# Substitutions in a minibinder against a Coxiellaceae DUF721 protein

The site posed a mixed chemical problem: aliphatic side chains and flexible lysines lay along a helical surface, next to a strand with polar backbone groups. A binder had to cover the nonpolar patches without leaving polar groups buried and unpaired. The target was a DUF721 domain-containing protein from Coxiellaceae, possibly represented here by a single domain. All structures and binding effects below were computed, and none is an experimental finding.

Target sequence: MKSTQTEDPKSIIHYFKTGSLKFIVQKANQITTLKKILENLLPSEIIPYCQVMNISYKTLILRLDNAAWATRVRYLIPNLIEAFSQRKMHITSIQCRVRPNTITSRV

Starting binder, 74 residues: SSEEEAEKFIRELLKEFEENGENLSDSEIKKFIEKYGFSKEELAEALAKIVKDENDVVVIVLAAKIISVLESMQ

Folding the sequences together gives this model.
């Protein structure tokens, strides 16, 4: 019998800042969806070396460990944008930045 | 103010999150929150301010982890 529990108490965070914190959670869910799309469309060998860095004003910024991976992803950008559009995610630009992911490279 | 201190706390936690390869567990986050004694309301306000218009994936992911921890703490 669930009639006595009409809904779970909202967290204090949600109750206190419903609009703001709901937006954060929604944005995190969008990021999760973006990562799943990338994992399905990018070659599996690239996935460990590709990171979503930033989403700014419909621009997705990806980090790739080297130029060869970045070149392969750049050829896939139109397919990625189309896939995002099909899911109502309006990403109009994808940038690939080459950043070696080794400690020696980042010193 | 205590809200300003909560904001600085979250920014410091973000720096550690980024520097440690985004590898902070929920229990580590809980320990930090309990150590400094911020209320859930102070942290929620600071989080909302920090992530307003934020597009950095690391910041958004950490914020979501903190929200999850705060909900678990009741």
């Amino acid at each position: 019998m669930k009639s006595t529990q009409t809904e779970d108490p909202k967290s204090i965070i949600h109750y206190f800042k419903t609009g703001s914190l709901k937006f954060i959670v929604q944005k995190a869910n969008q990021i999760t969806t973006l990562k799943k799309i990338l994992e399905n469309l990018l070659p599996s060998e690239i996935i460990p070396y590709c990171q979503v860095m930033n989403i700014s004003y419909k621009t997705l910024i990806l980090r790739l460990d080297n130029a060869a991976w970045a070149t392969r992803v750049r050829y896939l950008i139109p397919n990625l944008i189309e896939a995002f559009s099909q899911r109502k995610m309006h990403i109009t630009s994808i940038q690939c930045r080459v950043r070696p992911n080794t400690i020696t490279s980042r010193v | 103010s205590s809200e300003e201190e909560a904001e600085k706390f979250i920014r410091e936690l973000l720096k550690e999150f980024e520097e440690n390869g985004e590898n902070l567990s929920d229990s580590e986050i809980k320990k930090f929150i309990e150590k400094y004694g911020f209320s859930k309301e102070e942290l929620a306000e600071a989080l909302a301010k920090i992530v307003k218009d934020e597009n950095d994936v690391v910041v958004i992911v950490l914020a979501a982890k903190i929200i999850s921890v705060l909900e678990s703490m009741q």

The starting binder engaged the target through helix 3, helix 4 and the loop between them. Each mutant was compared with the baseline, the best design up to that point. Residues belong to the binder unless marked as the target's.

## K8→A

The binder was modified through K8→A, and its predicted affinity held steady. Neither residue at this helix 1 position made lasting contact with the target. New contacts elsewhere, E41 with target Y15 and L70 with target I12, brought no net benefit, and the baseline was kept.

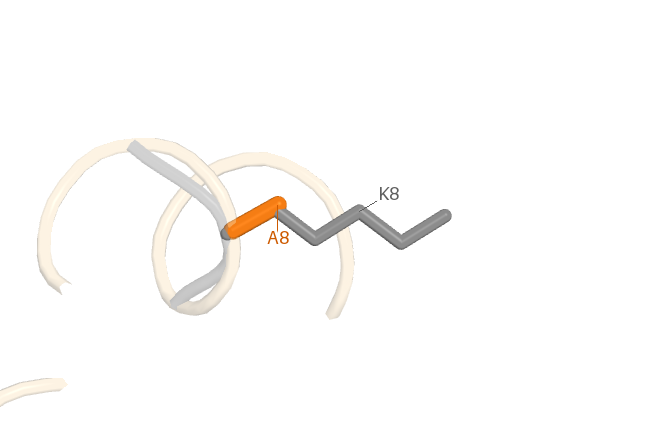
K8→A, with no target residue near enough to draw; close-ups show old side chains in gray, new ones in orange and target residues in blue. Dashes in these pictures mark polar contacts in a single prediction; only those that persist from model to model count as bonds in the text.

## K40→R, A63→Q and E71→Y

In the model, K40→R, A63→Q and E71→Y together appeared to compromise binding. K40 in helix 3 had rested against target I12, while in helix 4, A63 had grazed target I24 and E71 had no stable partner. The mutant could not be placed reliably and was dropped. Glutamine may have crowded the space near target I24, but no substitution was isolated.

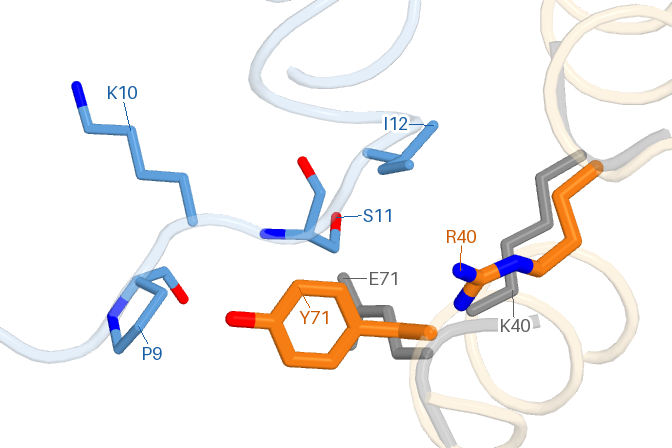
K40→R and E71→Y near target P9, K10, S11 and I12.

## N55→M

As a result of N55→M, predicted affinity was lost. In the loop, N55 had hydrogen-bonded to target K27, lain against target I55 and S56, and formed a backbone hydrogen bond with target I55. The mutant's binding geometry was uncertain. Methionine lacks the amide that probably suited this polar junction, and asparagine was retained.

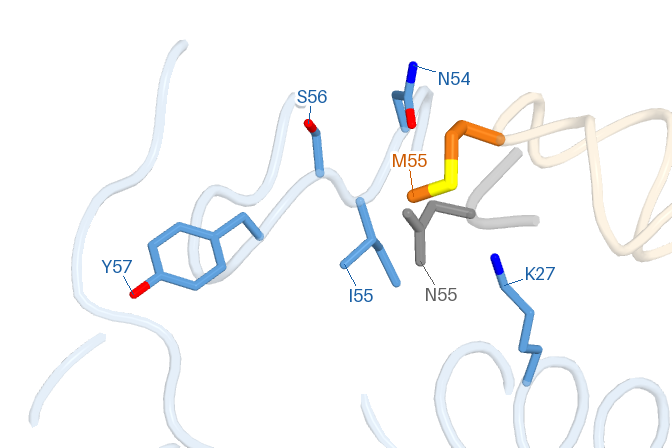
N55→M with target K27, N54, I55, S56 and Y57.

## L47→F

With L47→F in helix 3, the binder's computed affinity fell. L47 had only brushed target L21, and the mutant adopted no well-defined bound position. So light a contact explained little, although a rigid ring may have disturbed the binder's own helix packing. Leucine stayed.

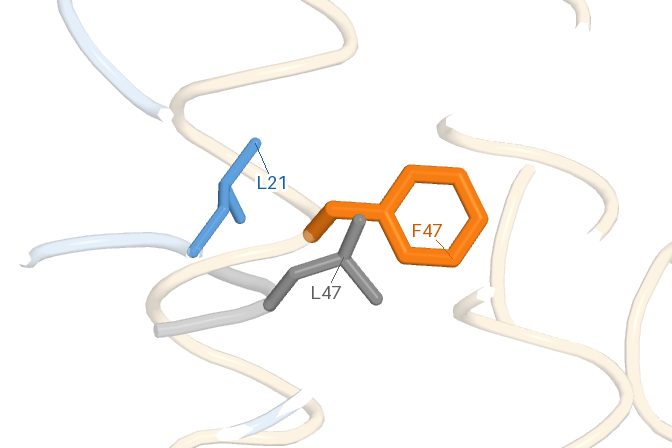
L47→F beside target L21.

## E41→R, E45→Q and I60→F

The combination of E41→R, E45→Q and I60→F was predicted to weaken binding. In helix 3, E41 had contacted target I12 and E45 had been unengaged; I60 in helix 4 had nestled against target K27, A28 and I31. No dependable complex emerged, and the set was discarded. Either a bulky ring in that close fit or the loss of negative charge near a lysine-bearing surface could have been responsible.

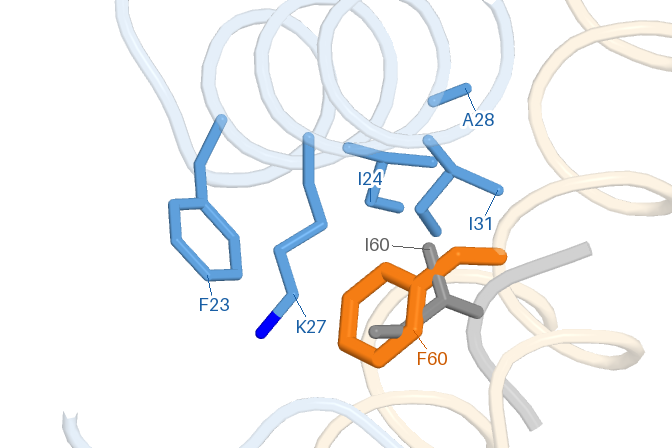
I60→F among target F23, I24, K27, A28 and I31.

## E41→D

As a result of E41→D, modelled affinity was neither gained nor lost. The shorter side chain kept the charge but gave up the contact with target I12, which therefore seemed to contribute little. The baseline was unchanged.

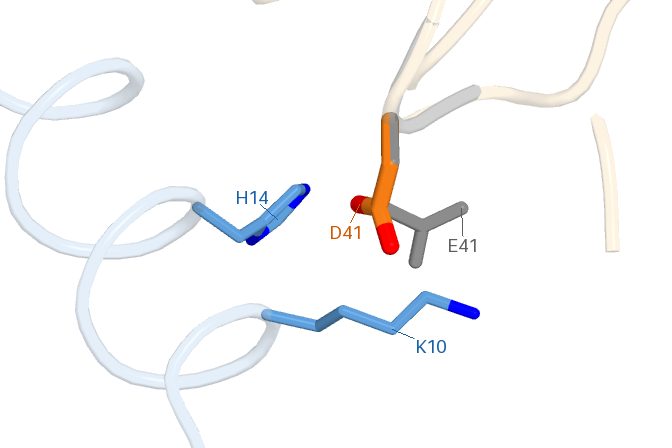
E41→D near target K10 and H14.

## I67→Q

When the binder was modified through I67→Q, its predicted affinity fell sharply. I67 in helix 4 had sat against target L21 and V25, and without it the model found no convincing placement. An amide is costly to bury among aliphatic groups that offer no hydrogen bonds, so this isoleucine was probably a hydrophobic anchor. It was retained.

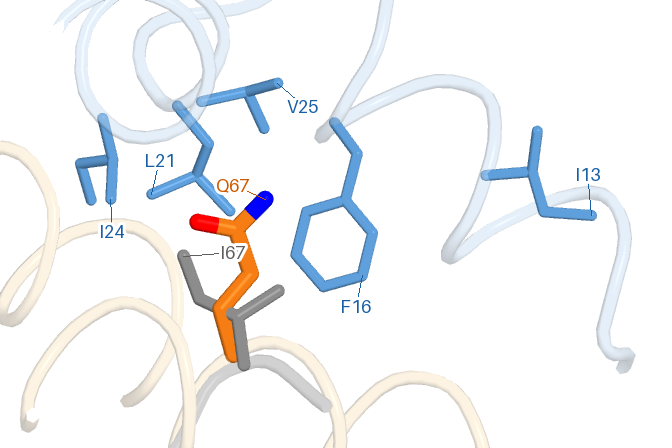
I67→Q facing target I13, F16, L21, I24 and V25.

## Y36→S, E41→D and L47→V

According to the calculations, Y36→S, E41→D and L47→V appeared to impair binding. Y36 in helix 2 had made no persistent target contact, E41 had met target I12, and L47 had skimmed target L21. The mutant's position was unresolved, and it was set aside. Because E41→D alone had been neutral, suspicion fell on the other substitutions, whose smaller side chains may have loosened the binder's fold.

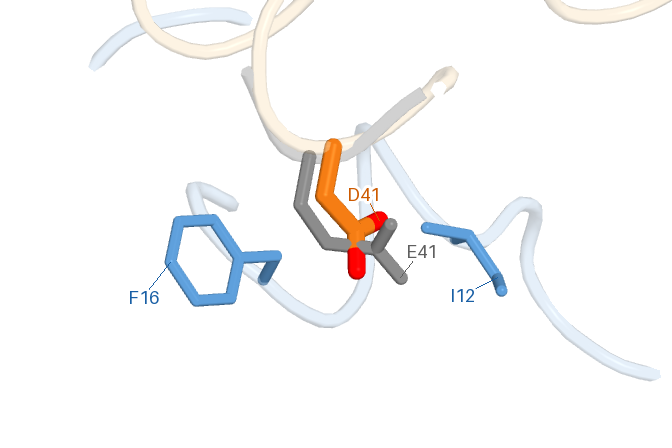
E41→D, from the triple mutant, near target I12 and F16.

## D56→Q and L70→N

D56→Q and L70→N together cost the binder predicted affinity. D56 in the loop had lightly touched target M53 and N54, and L70 in helix 4 had no regular partner. The mutant yielded no trustworthy complex and was not pursued. These sparse contacts did not explain the loss, though asparagine is a poorer helix former than leucine.

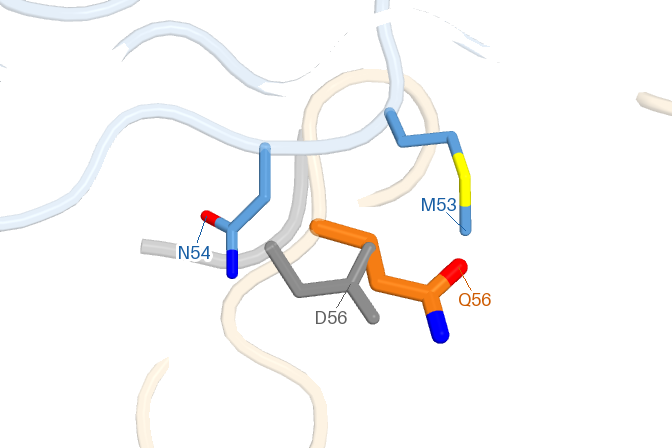
D56→Q beside target M53 and N54.

## K40→Y, A64→S and L70→M

The binder was next altered through K40→Y, A64→S and L70→M, and its computed affinity held steady. Y40 only grazed target I12, where K40 had fitted more closely. In helix 4, S64 kept alanine's faint contact with target A28 but not that with target I24, and position 70 remained unengaged.

As the binder shifted, A44 met target L21, V51 met target F23, and N55 left target S56. Gains and losses may have cancelled, and the baseline stood.

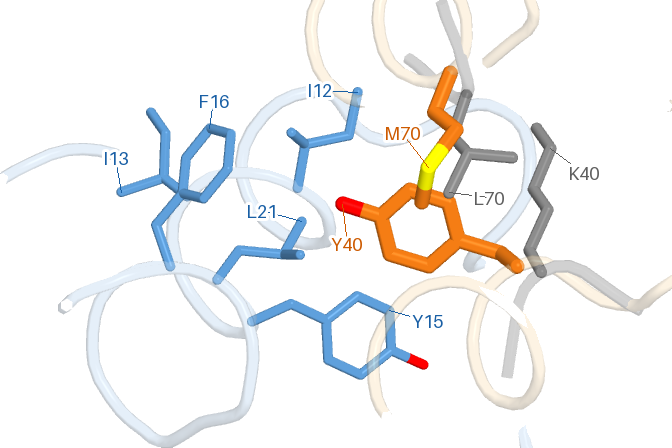
K40→Y and L70→M with target I12, I13, Y15, F16 and L21.

## V57→A

In the model, V57→A appeared to boost binding. At the start of helix 4, alanine preserved valine's packing with target I31, V52 and M53 and its backbone hydrogen bond with target M53, but no longer reached target N54. Elsewhere A64 settled against target V25, while the contacts of K40 with target I12 and N55 with target S56 lapsed, as did the E54 backbone hydrogen bond to target K27.

Removing a branched side chain may have let the helix seat more comfortably against the strand. This mutant became the baseline.

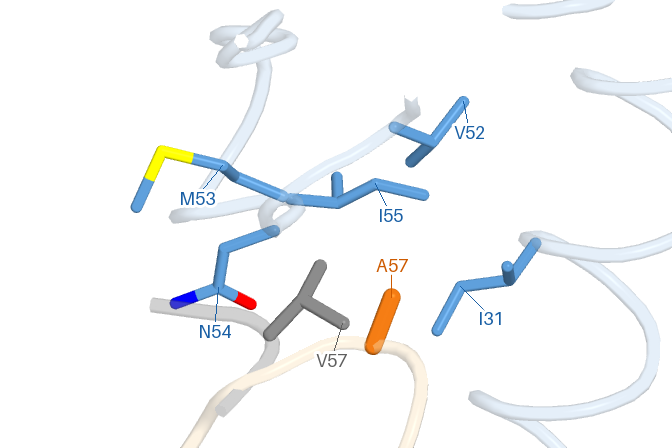
V57→A against target I31, V52, M53, N54 and I55.

## A44→E and A64→M

As a result of A44→E and A64→M, much predicted affinity was lost. A44 in helix 3 had lain just within reach of target K17, and A64 had abutted target V25. No credible bound arrangement remained, and both alanines were kept. Serine had been tolerated at position 64 in an earlier combination, so methionine may have been too large, but a glutamate near the hydrophobic patch could also have been at fault.

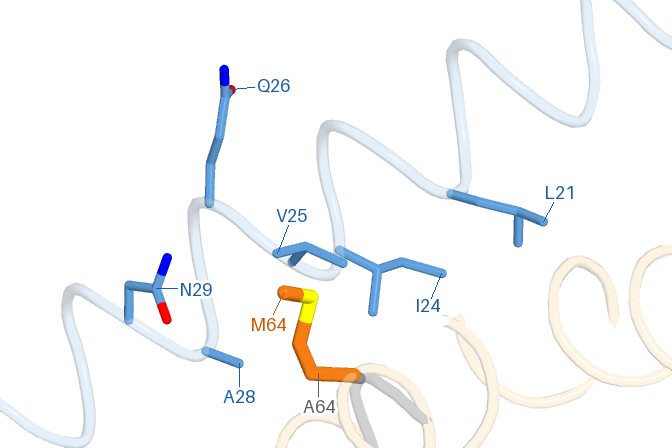
A64→M near target L21, I24, V25, Q26, A28 and N29.

## I60→T

Through I60→T the binder was modified again, and its predicted affinity rose. Threonine contacted target K27, A28 and I31, just as isoleucine had, but the binder's position shifted. A smaller side chain with the same branching may have eased a tight fit, consistent with the loss seen in the mutant containing F60. The substitution was carried forward.

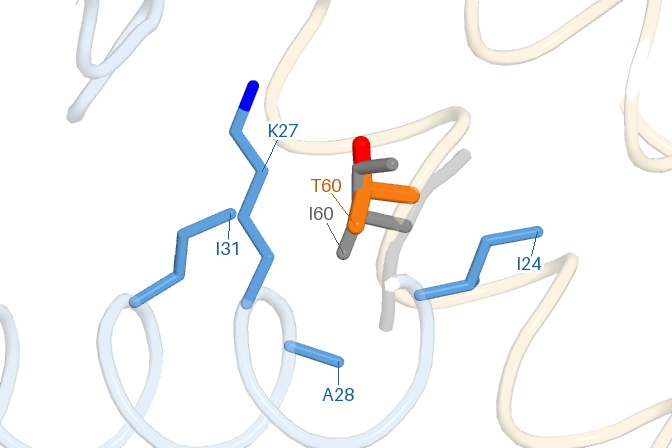
I60→T against target I24, K27, A28 and I31.

## E45→D

By prediction, E45→D appeared to be neutral. Glutamate had made only a glancing contact with target Y15, and aspartate made no lasting one. In this arrangement the position seemed peripheral, and the baseline kept E45.

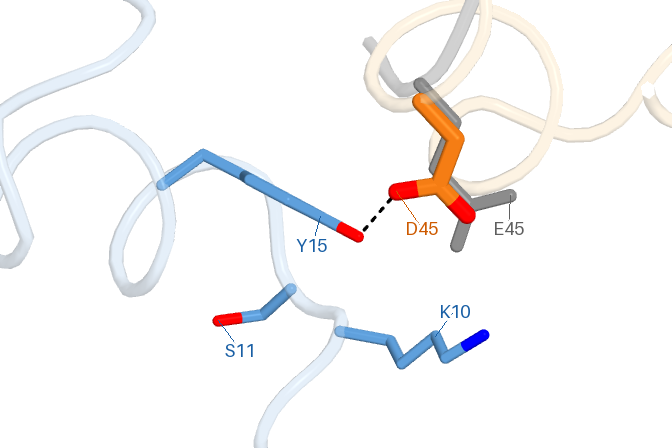
E45→D near target K10, S11 and Y15.

## E41→D and D56→N

With E41→D and D56→N, computed affinity was neither gained nor lost. D41 skimmed target S11 and I12, replacing the firmer contact of glutamate with target I12. N56 brushed target M53 and N54 as aspartate had, suggesting that charge mattered little there. The pair was not adopted at this stage.

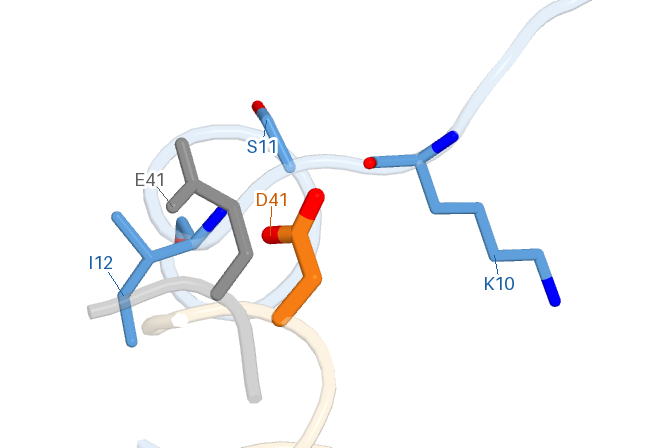
E41→D, from the double mutant, near target K10, S11 and I12.

## A48→I and V61→L

The binder was modified through A48→I and V61→L, and its modelled affinity increased. In helix 3, A48 had scarcely reached target I24, whereas I48 pressed against target S20 and L21. In helix 4, L61 kept valine's contact with target I31 and extended to target A28. Both larger aliphatic groups plausibly buried more nonpolar surface, although their contributions were not separated. Both entered the baseline.

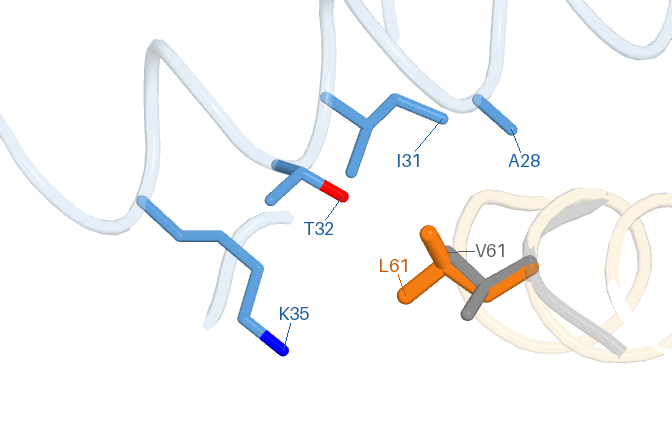
V61→L with target A28, I31, T32 and K35.

## E41→D, D56→N and V59→A

In the calculations, E41→D, D56→N and V59→A appeared to strengthen binding. E41 had by now disengaged, and D41 lightly touched target K17. Position 56 kept its faint contacts with target M53 and N54, and position 59 in helix 4 had no steady partner before or after. The binder shifted, so that E45 lay against target K17 and formed a salt bridge with it, while N55 lost its hydrogen bond to target K27.

The new ion pair offered a plausible explanation. E41→D and D56→N had been neutral together, but on a different baseline, so V59→A could not be credited alone. All three were carried forward.

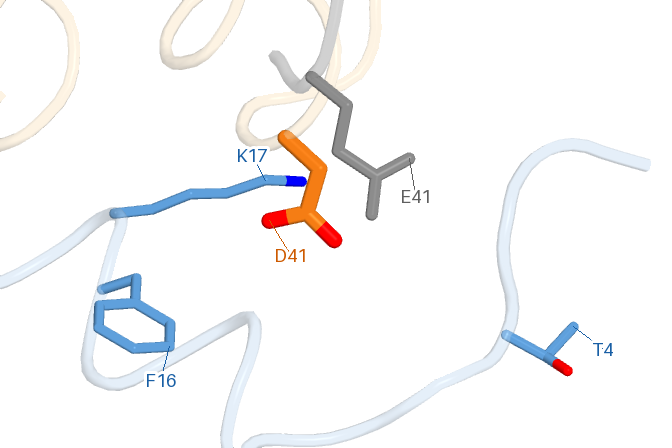
E41→D, from the triple mutant, near target T4, F16 and K17.

## E45→D, L47→F and N56→D

As a result of E45→D, L47→F and N56→D, a large share of predicted affinity was lost. D45 kept neither the salt bridge nor the packing with target K17. F47 grazed target I24 as leucine had, and position 56 still brushed target M53 and N54. The binder moved, and I67 lost contact with target I24.

Aspartate, harmless before the salt bridge existed, was probably too short to sustain it. However, L47→F had been unfavorable alone and may have shared the blame. The baseline was retained.

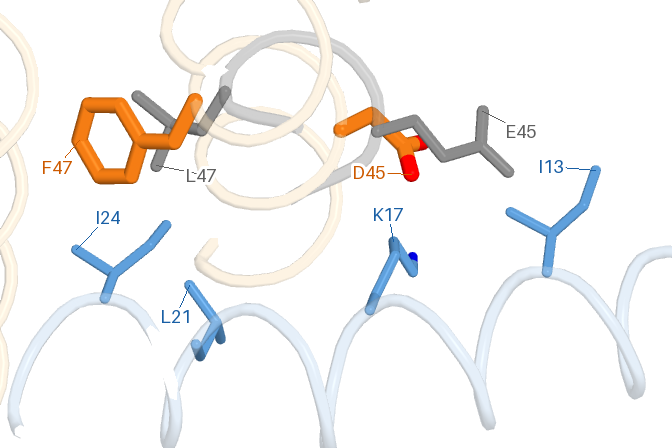
E45→D and L47→F with target I13, K17, L21 and I24.

## The resulting design

The best design carried E41→D, A48→I, D56→N, V57→A, V59→A, I60→T and V61→L. It was predicted to bind far better than the starting binder, with a confidently modelled interface.

Final sequence: SSEEEAEKFIRELLKEFEENGENLSDSEIKKFIEKYGFSKDELAEALIKIVKDENNAVATLLAAKIISVLESMQ

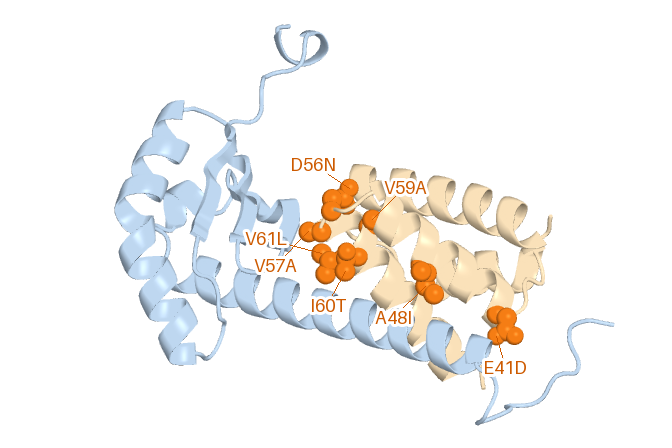
The whole final complex, with the target in pale blue, the binder in pale orange and side chains that differ from the start as orange spheres.

## What the predictions favored at this site

The predictions favored aliphatic coverage of the target's helical face. I67 covered target L21, I24 and V25, supported by A44 at target L21, I48 at target K17, S20 and L21, V51 at target I24, and L61 at target A28 and I31. Close-fitting positions preferred compact residues: T60 against target K27, A28 and I31, and A57 against target I31, V52 and M53, with a backbone hydrogen bond to target M53.

Polar contacts framed this patch. N55 hydrogen-bonded to target N54, E45 provided the charge and reach to pair with target K17, and E22 formed an untested salt bridge with target K35.

The clearest substitutions to avoid were glutamine at position 67, methionine at 55 and phenylalanine at 47. On evidence from combined mutants only, the predictions also discouraged bulky residues at 60 and 64, glutamate at 44, and shortening E45 once it had paired with target K17.